The target is the putative transcription repressor NiaR from Bacillota.

Target sequence: MNSAKRRCEIMEYLKKQNTPITGSELAEKMGVSRQVIVTDIALLRAKGEEILATPQGYVLVSSIAEMDYKATIVCKHTKDQIREELSTILELGGKIIDVTVEHPLYGELKGMLMINSFKDLEEFITRMEKTNAKPLSALTEGVHLHTIKAPQEDILKEIKHALTVQGFLIKE

Starting binder sequence: FNFSREERILFRMLDEALDRGDEGMVDRIPTELFRLFPEDEDEIIEEINRAYRRAERRARARQ

In silico complex, binder last:
């Protein structure tokens, strides 16, 4: 296989991946040394391909933007159940991006939550309690949407299942 | 073939990165070489191969 064709095949292989691929794995796949892969990646990057070299291997920048799976879920619960809902998402490996409600007068109202850890959750709950703030979902009798993300699609499925069991998820 | 002063600096940096196992610099330096000196592509490839052979010899000598 000539080097130009090999570099094309490297790009095609990287485009199909959603996780970093090691130089050793690429070398084995292409039937060349790891050194040849390093040189090939350097040439591709110099020509403008957006390839990241990470400790876990090579990955396209476009694949990093798509490495997390996202879902929109429709939930209903009381203010007292917010901690349980958000904790369930975090425990299973998800993250909460936002909350959205459909208000009869104001239309779609969206709040960015960006809850990525239990520390973020504790800060959010503490702020809500100290300010006596009502969550956006109080405007719609507890009905709200979340955009959530996770590194694997199966994690999103587990989250939806857990929230259904808790009685929080409204079925599509 | 005579590399420019700038190319020689980058190749020395590559030798040092290979010896210390700096994988980030090992990936970055060849990228900069090809980007800055596109007309020297074939010569740069060959010199990178030599840099790896030098690093392998130095590693064996330390065993």
């Amino acid at each position: 296989m000539n080097s130009a064709k090999r570099r094309c095949e490297i790009m095609e292989y990287l485009k199909k991946q959603n996780t970093p691929i090691t130089g050793s794995e690429l070398a084995e796949k292409m039937g060349v040394s790891r050194q040849v892969i390093v040189t090939d990646i350097a040439l591709l990057r110099a020509k403008g391909e957006e390839i990241l070299a990470t400790p876990q291997g090579y990955v396209l920048v476009s694949s990093i933007a798509e490495m997390d799976y996202k879902a929109t879920i429709v939930c209903k619960h009381t203010k007292d159940q917010i901690r349980e809902e958000l904790s369930t998402i975090l425990e299973l490996g998800g993250k909460i991006i936002d909350v959205t409600v459909e208000h009869p007068l104001y239309g779609e109202l969206k709040g960015m939550l960006m809850i990525n850890s239990f520390k973020d959750l504790e800060e959010f709950i503490t702020r809500m309690e100290k300010t006596n703030a009502k969550p956006l979902s109080a405007l719609t009798e507890g009905v709200h949407l979340h955009t959530i993300k996770a590194p694997q699609e199966d994690i999103l499925k587990e989250i939806k299942h857990a929230l259904t069991v808790q009685g929080f998820l409204i079925k599509e | 073939f005579n590399f420019s002063r700038e190319e020689r600096i980058l190749f020395r940096m590559l030798d040092e990165a290979l010896d210390r196992g700096d994988e980030g610099m090992v990936d970055r330096i060849p990228t900069e070489l090809f980007r800055l000196f596109p007309e020297d592509e074939d010569e740069i490839i060959e010199e990178i191969n030599r840099a790896y052979r030098r690093a392998e010899r130095r590693a064996r000598a330390r065993q």

All structures and binding outcomes described here are computational predictions, not measurements.

## Variant 1: Pro30Ile + Asn49Asp

In the starting binder, Pro30 on helix 2 grazes target Ala42, and Asn49 on helix 3 grazes target Gln35. With both replaced, predicted recognition of the target is poorer. No reliable binding mode emerges, and the two faint original contacts do not reveal which replacement is responsible.

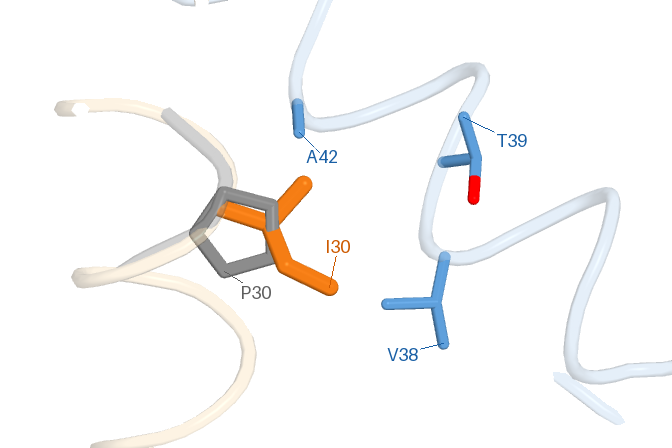
Pro30Ile overlaid on the parent's pose near target Val38, Thr39 and Ala42, with the old side chain gray, the new one orange and target residues blue. Here and below, any dashes link polar atoms that lie close in one sampled model; only those that persist from model to model count as bonds in the text.

## Variant 2: Asn49Ser

Binder Asn49, at the fringe of target Gln35, is now replaced alone. Once Asn49Ser is made, the modelled interaction is undermined, and the binder cannot be placed with confidence. Neither Ser nor Asp retains the side-chain amide, which may matter more than its marginal contact suggests.

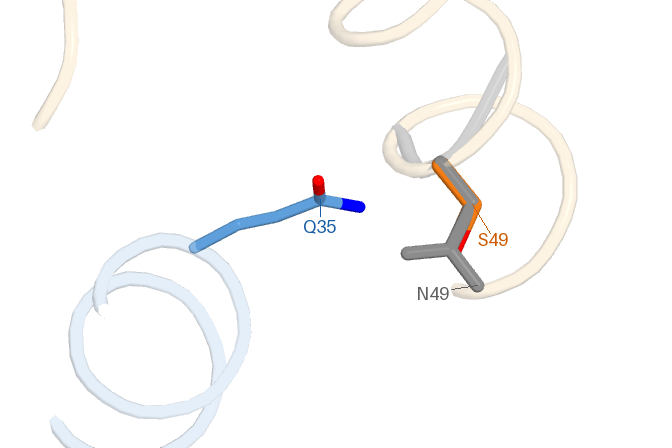
Asn49Ser overlaid on the parent's pose beside target Gln35.

## Variant 3: Pro30Thr + Phe34Leu

Binder Pro30 only brushes target Ala42, whereas Phe34, one turn further along helix 2, rests against target Thr39, Ala42 and Leu43. For this variant, predicted binding deteriorates, and the pose becomes uncertain. Leucine may cover this largely nonpolar patch less fully than an aromatic ring, although Thr30 could also contribute.

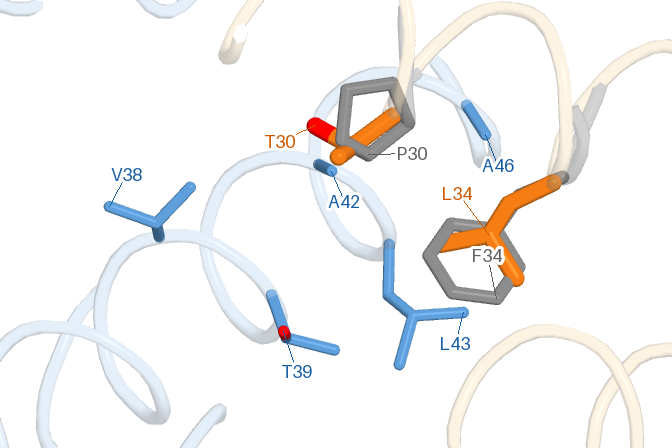
Pro30Thr + Phe34Leu overlaid on the parent's pose, with target Val38, Thr39, Ala42, Leu43 and Ala46.

## Variant 4: Tyr52Trp

Tyr52, on binder helix 3, lies against target Gln35. The Tyr52Trp variant is predicted to bind more strongly than the parent. Trp52 keeps the Gln35 contact and also reaches target Val38, so the larger indole probably covers more of the target helix. This variant becomes the parent.

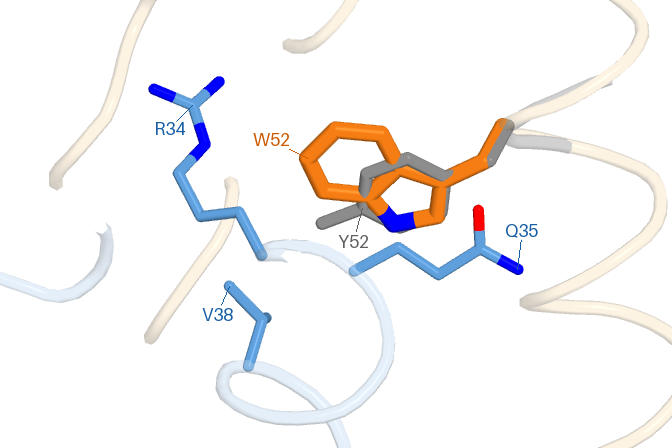
Tyr52Trp near target Arg34, Gln35 and Val38, with the old binder overlaid on the new pose.

## Variant 5: Met25Val

Met25, on binder helix 2, makes glancing contact with target Tyr106. Should Met25Val be made, recognition is expected to deteriorate. Val25 has no persistent target contact, and binder Arg35 loses its packing against target Ala46. A short, β-branched residue may both lack methionine's reach and sit less comfortably in the helix.

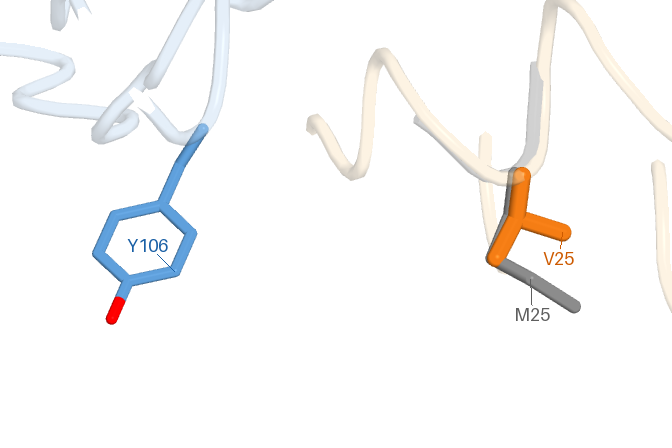
Met25Val beside target Tyr106.

## Variant 6: Thr31Val + Phe34Leu

Binder Thr31 contacts target Ala42, which Phe34 also covers along with target Thr39 and Leu43. In this variant, computed recognition is much poorer, with no dependable pose. Removing a hydroxyl and an aromatic ring together may disturb the fit around Ala42. Both variants containing Leu34 fare badly, but neither isolates it.

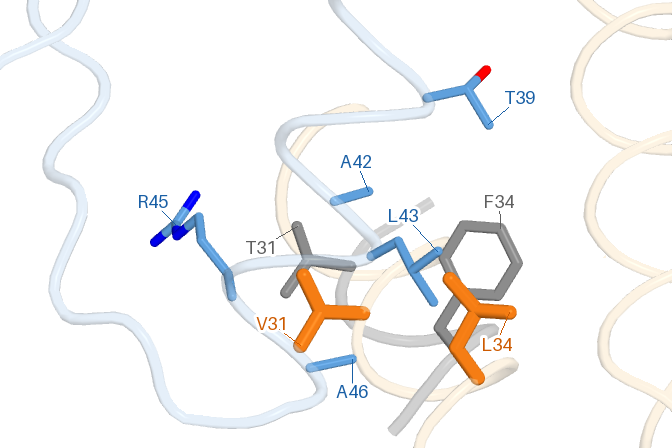
Thr31Val + Phe34Leu with target Thr39, Ala42, Leu43, Arg45 and Ala46.

## Variant 7: Met13Gln + Glu23Tyr

Met13, on binder helix 1, leans on target Tyr106, while Glu23, on helix 2, forms a salt bridge with target Arg127. Once both are replaced, the predicted interaction is severely undermined, and no convincing complex forms. Making a hydrophobic residue polar while exchanging an acid for a bulky ring could harm either the interface or the binder's own fold.

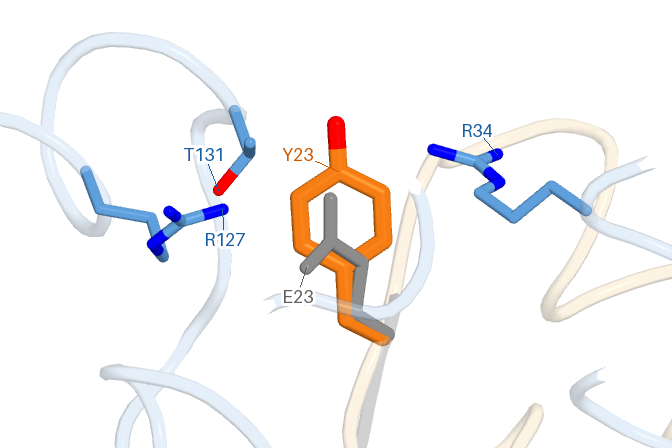
Glu23Tyr overlaid on the parent's pose near target Arg34, Arg127 and Thr131.

## Variant 8: Leu10Phe + Asp27Trp

Leu10, on binder helix 1, touches target Tyr106. Asp27, on helix 2, sits against target strand residues Ala53 and Tyr58 and hydrogen-bonds to the latter. For this variant, modelled binding deteriorates sharply, leaving the binder's placement unresolved. Both new side chains are larger, so crowding is plausible at either site.

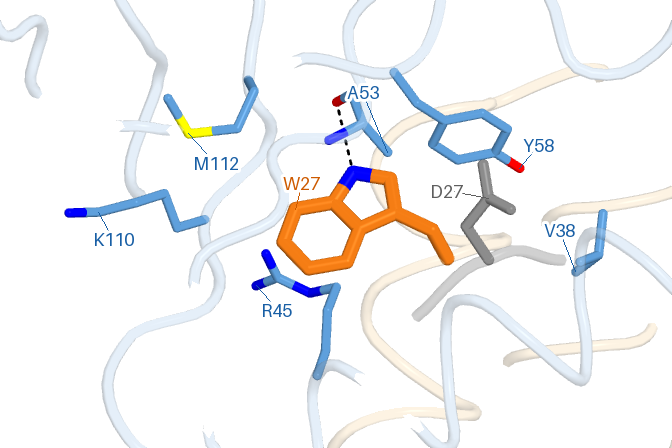
Asp27Trp with target Val38, Arg45, Ala53, Tyr58, Lys110 and Met112.

## Variant 9: Glu23Asp + Asp27Leu

These replacements affect the salt bridge from binder Glu23 to target Arg127 and the contacts of binder Asp27 with target Ala53 and Tyr58. The variant is predicted to bind more strongly than the parent.

Asp23 makes no lasting target contact, while Leu27 nestles against target Ile41, Ala42 and Arg45. Binder Thr31 gains contact with target Ala46, and Trp52 loses target Val38. Hydrophobic packing by leucine on the target helix probably outweighs the lost polar interactions, though the two replacements are not separated. Both are carried forward.

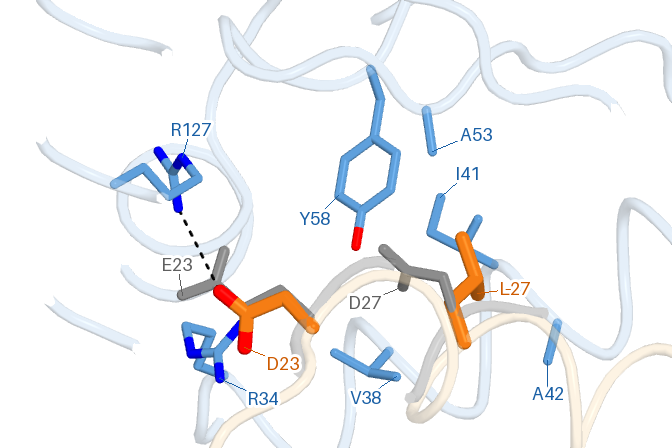
Glu23Asp + Asp27Leu with target Arg34, Val38, Ile41, Ala42, Ala53, Tyr58 and Arg127.

## Variant 10: Ile9Arg + Arg28Glu

Neither Ile9, on binder helix 1, nor Arg28, on helix 2, contacts the target consistently. Should both replacements be made, recognition is expected to improve.

Arg9 still has no stable partner on the target, but Glu28 forms a salt bridge with target Arg45. Binder Thr31 and Arg35 both lose their packing against target Ala46. Turning a like charge near Arg45 into an opposite one is the likeliest explanation for the gain, although an indirect effect of Arg9 cannot be excluded. This variant becomes the parent.

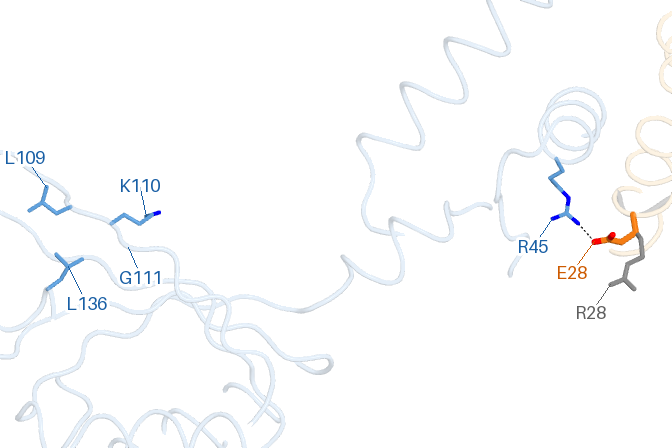
Arg28Glu with target Arg45, Leu109, Lys110, Gly111 and Leu136.

## Variant 11: Glu28Arg + Trp52Tyr

Binder Glu28 pairs with target Arg45, and Trp52 lies against target Gln35. With both returned to their starting identities, predicted recognition is much poorer, and no trustworthy pose remains. The restored positive charge and smaller ring may each contribute, consistent with variants 10 and 4.

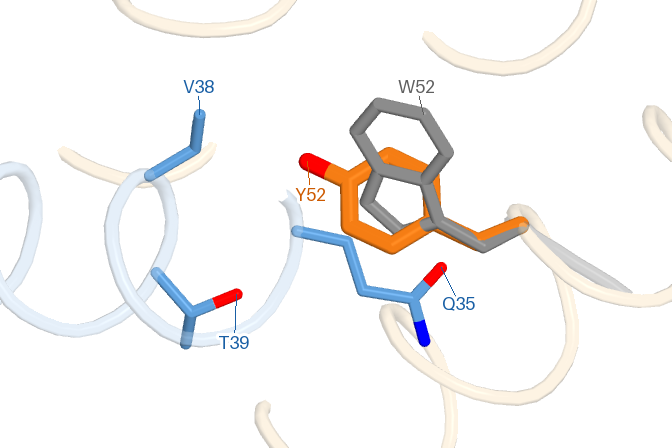
Trp52Tyr overlaid on the parent's pose near target Gln35, Val38 and Thr39.

## Variant 12: Thr31Tyr + Glu41Tyr

Binder Thr31 fits against target Ala42 and Arg45. Glu41, on binder helix 3, contacts target Leu43 and forms a salt bridge with target Lys47. Once both tyrosines are introduced, the computed interaction is greatly weakened, and the binding mode is undetermined. Tyr41 cannot supply the charge that pairs with Lys47, and Tyr31 may be too large for the space between the helices.

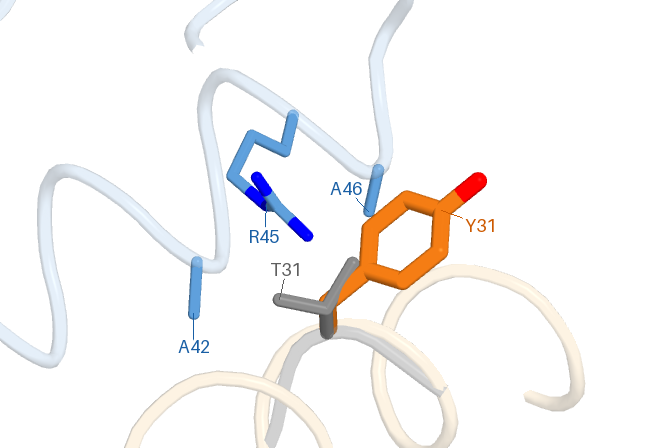
Thr31Tyr overlaid on the parent's pose near target Ala42, Arg45 and Ala46.

## Variant 13: Glu28Lys + Thr31Val

Both binder positions meet target Arg45, Glu28 through its salt bridge and Thr31 through packing that extends to target Ala42. For this variant, predicted binding deteriorates markedly.

Lys28 has no sustained target contact, whereas Val31 retains Ala42 and Arg45 and adds target Ala46. Since packing at position 31 survives, the charge reversal is the more likely cause. However, Val31 also appears in the unfavorable variant 6 and may share responsibility.

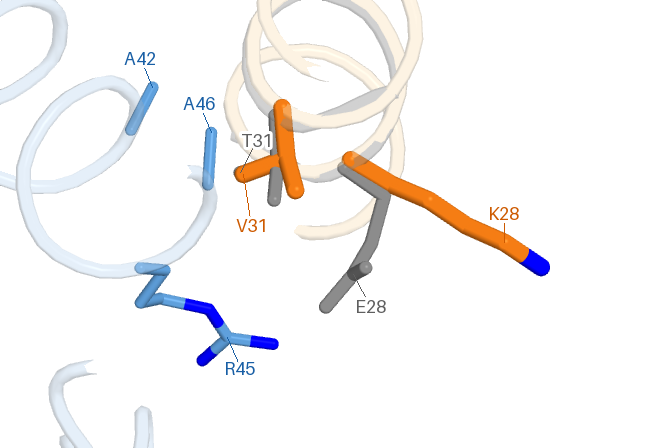
Glu28Lys + Thr31Val with target Ala42, Arg45 and Ala46.

## Variant 14: Phe34Trp + Trp52His

Binder Phe34 covers target Thr39, Ala42 and Leu43, and binder Trp52 adjoins target Gln35. The variant is modelled as binding far less strongly than the parent, without a well-defined pose. Tryptophan may overfill a site suited to phenylalanine, while histidine offers less surface at position 52. Their effects cannot be distinguished.

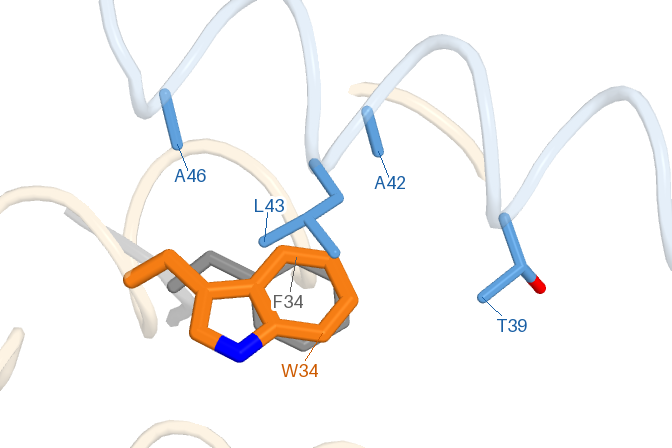
Phe34Trp with target Thr39, Ala42, Leu43 and Ala46.

## Variant 15: Pro30Ile + Thr31Phe

Binder Pro30 skims target Ala42, and its neighbor Thr31 contacts target Ala42 and Arg45. Should both be replaced, recognition is expected to deteriorate substantially.

Ile30 now packs against Ala42, and Phe31 meets target Arg45 and Ala46 but not Ala42. Binder Leu27 also loses Arg45. The added bulk may shift helix 2 from its preferred seat, and removing proline could alter the helix's shape.

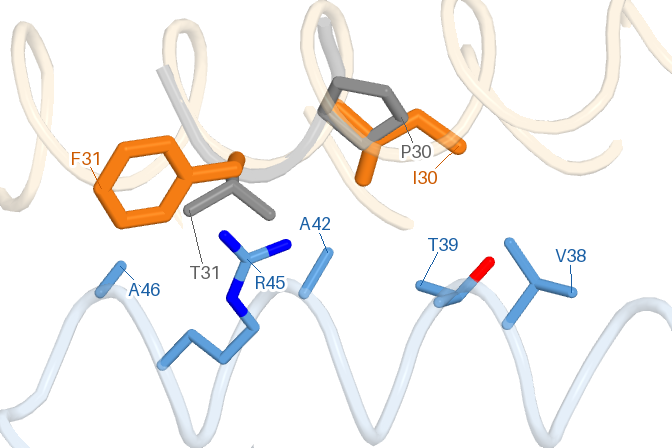
Pro30Ile + Thr31Phe with target Val38, Thr39, Ala42, Arg45 and Ala46.

## Variant 16: Leu27Ile + Arg35Val

Binder Leu27 rests on target Ile41, Ala42 and Arg45, while Arg35, also on helix 2, lightly touches target Arg45 and Ala46. In this variant, predicted recognition is poorer.

Ile27 keeps Ile41 and Ala42 but trades Arg45 for target Val38. Val35 contacts target Ala46, and binder Trp52 regains Val38. These contacts do not clearly explain the decline, though two new β-branched residues may destabilize helix 2.

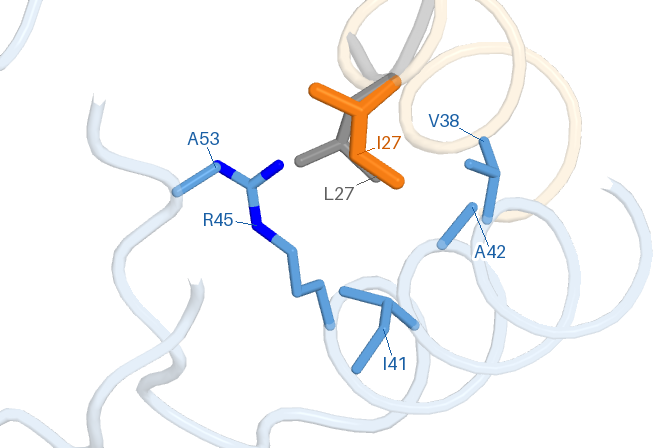
Leu27Ile with target Val38, Ile41, Ala42, Arg45 and Ala53, with the old binder overlaid on the new pose.

## Final design and target preferences

The best design is variant 10, which differs from the start by Ile9Arg + Glu23Asp + Asp27Leu + Arg28Glu + Tyr52Trp. Its interface is modelled with confidence, and its predicted binding is far better than that of the starting binder.

Final binder sequence: FNFSREERRLFRMLDEALDRGDDGMVLEIPTELFRLFPEDEDEIIEEINRAWRRAERRARARQ

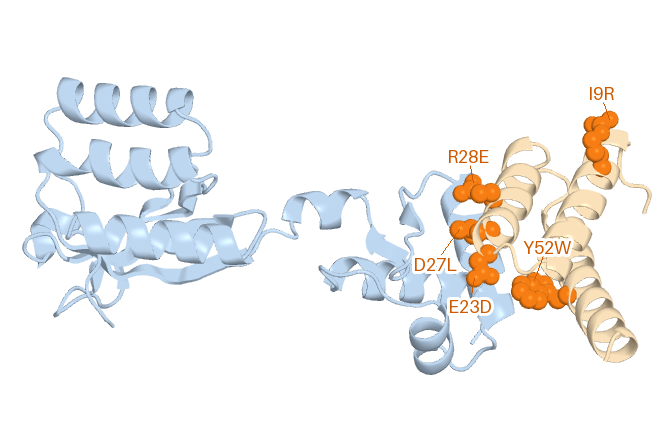
The whole final complex, with the target pale blue, the binder pale orange and side chains that differ from the start shown as orange spheres.

The predictions favor a binder that covers the helical target surface from Gln35 to Lys47 with closely fitting side chains and answers its positive charges with acids. On binder helix 2, this means leucine at 27 against target Ile41, Ala42 and Arg45, a compact threonine at 31 against Ala42 and Arg45, and phenylalanine at 34 over Thr39, Ala42 and Leu43. On helix 3, the large tryptophan ring at 52 is preferred against target Gln35. Glutamates at binder positions 28 and 41 pair with target Arg45 and Lys47, respectively.

The predictions disfavor a positive charge at binder position 28, aromatic residues at 31 or 41, tryptophan or isoleucine at 27, and smaller rings at 52. They also favor leaving Pro30 and Phe34 in place. Most of these preferences come from paired replacements and are therefore tentative. Single replacements support Trp52 directly and argue against Met25Val and Asn49Ser, so even residues that scarcely meet the target should be changed with caution.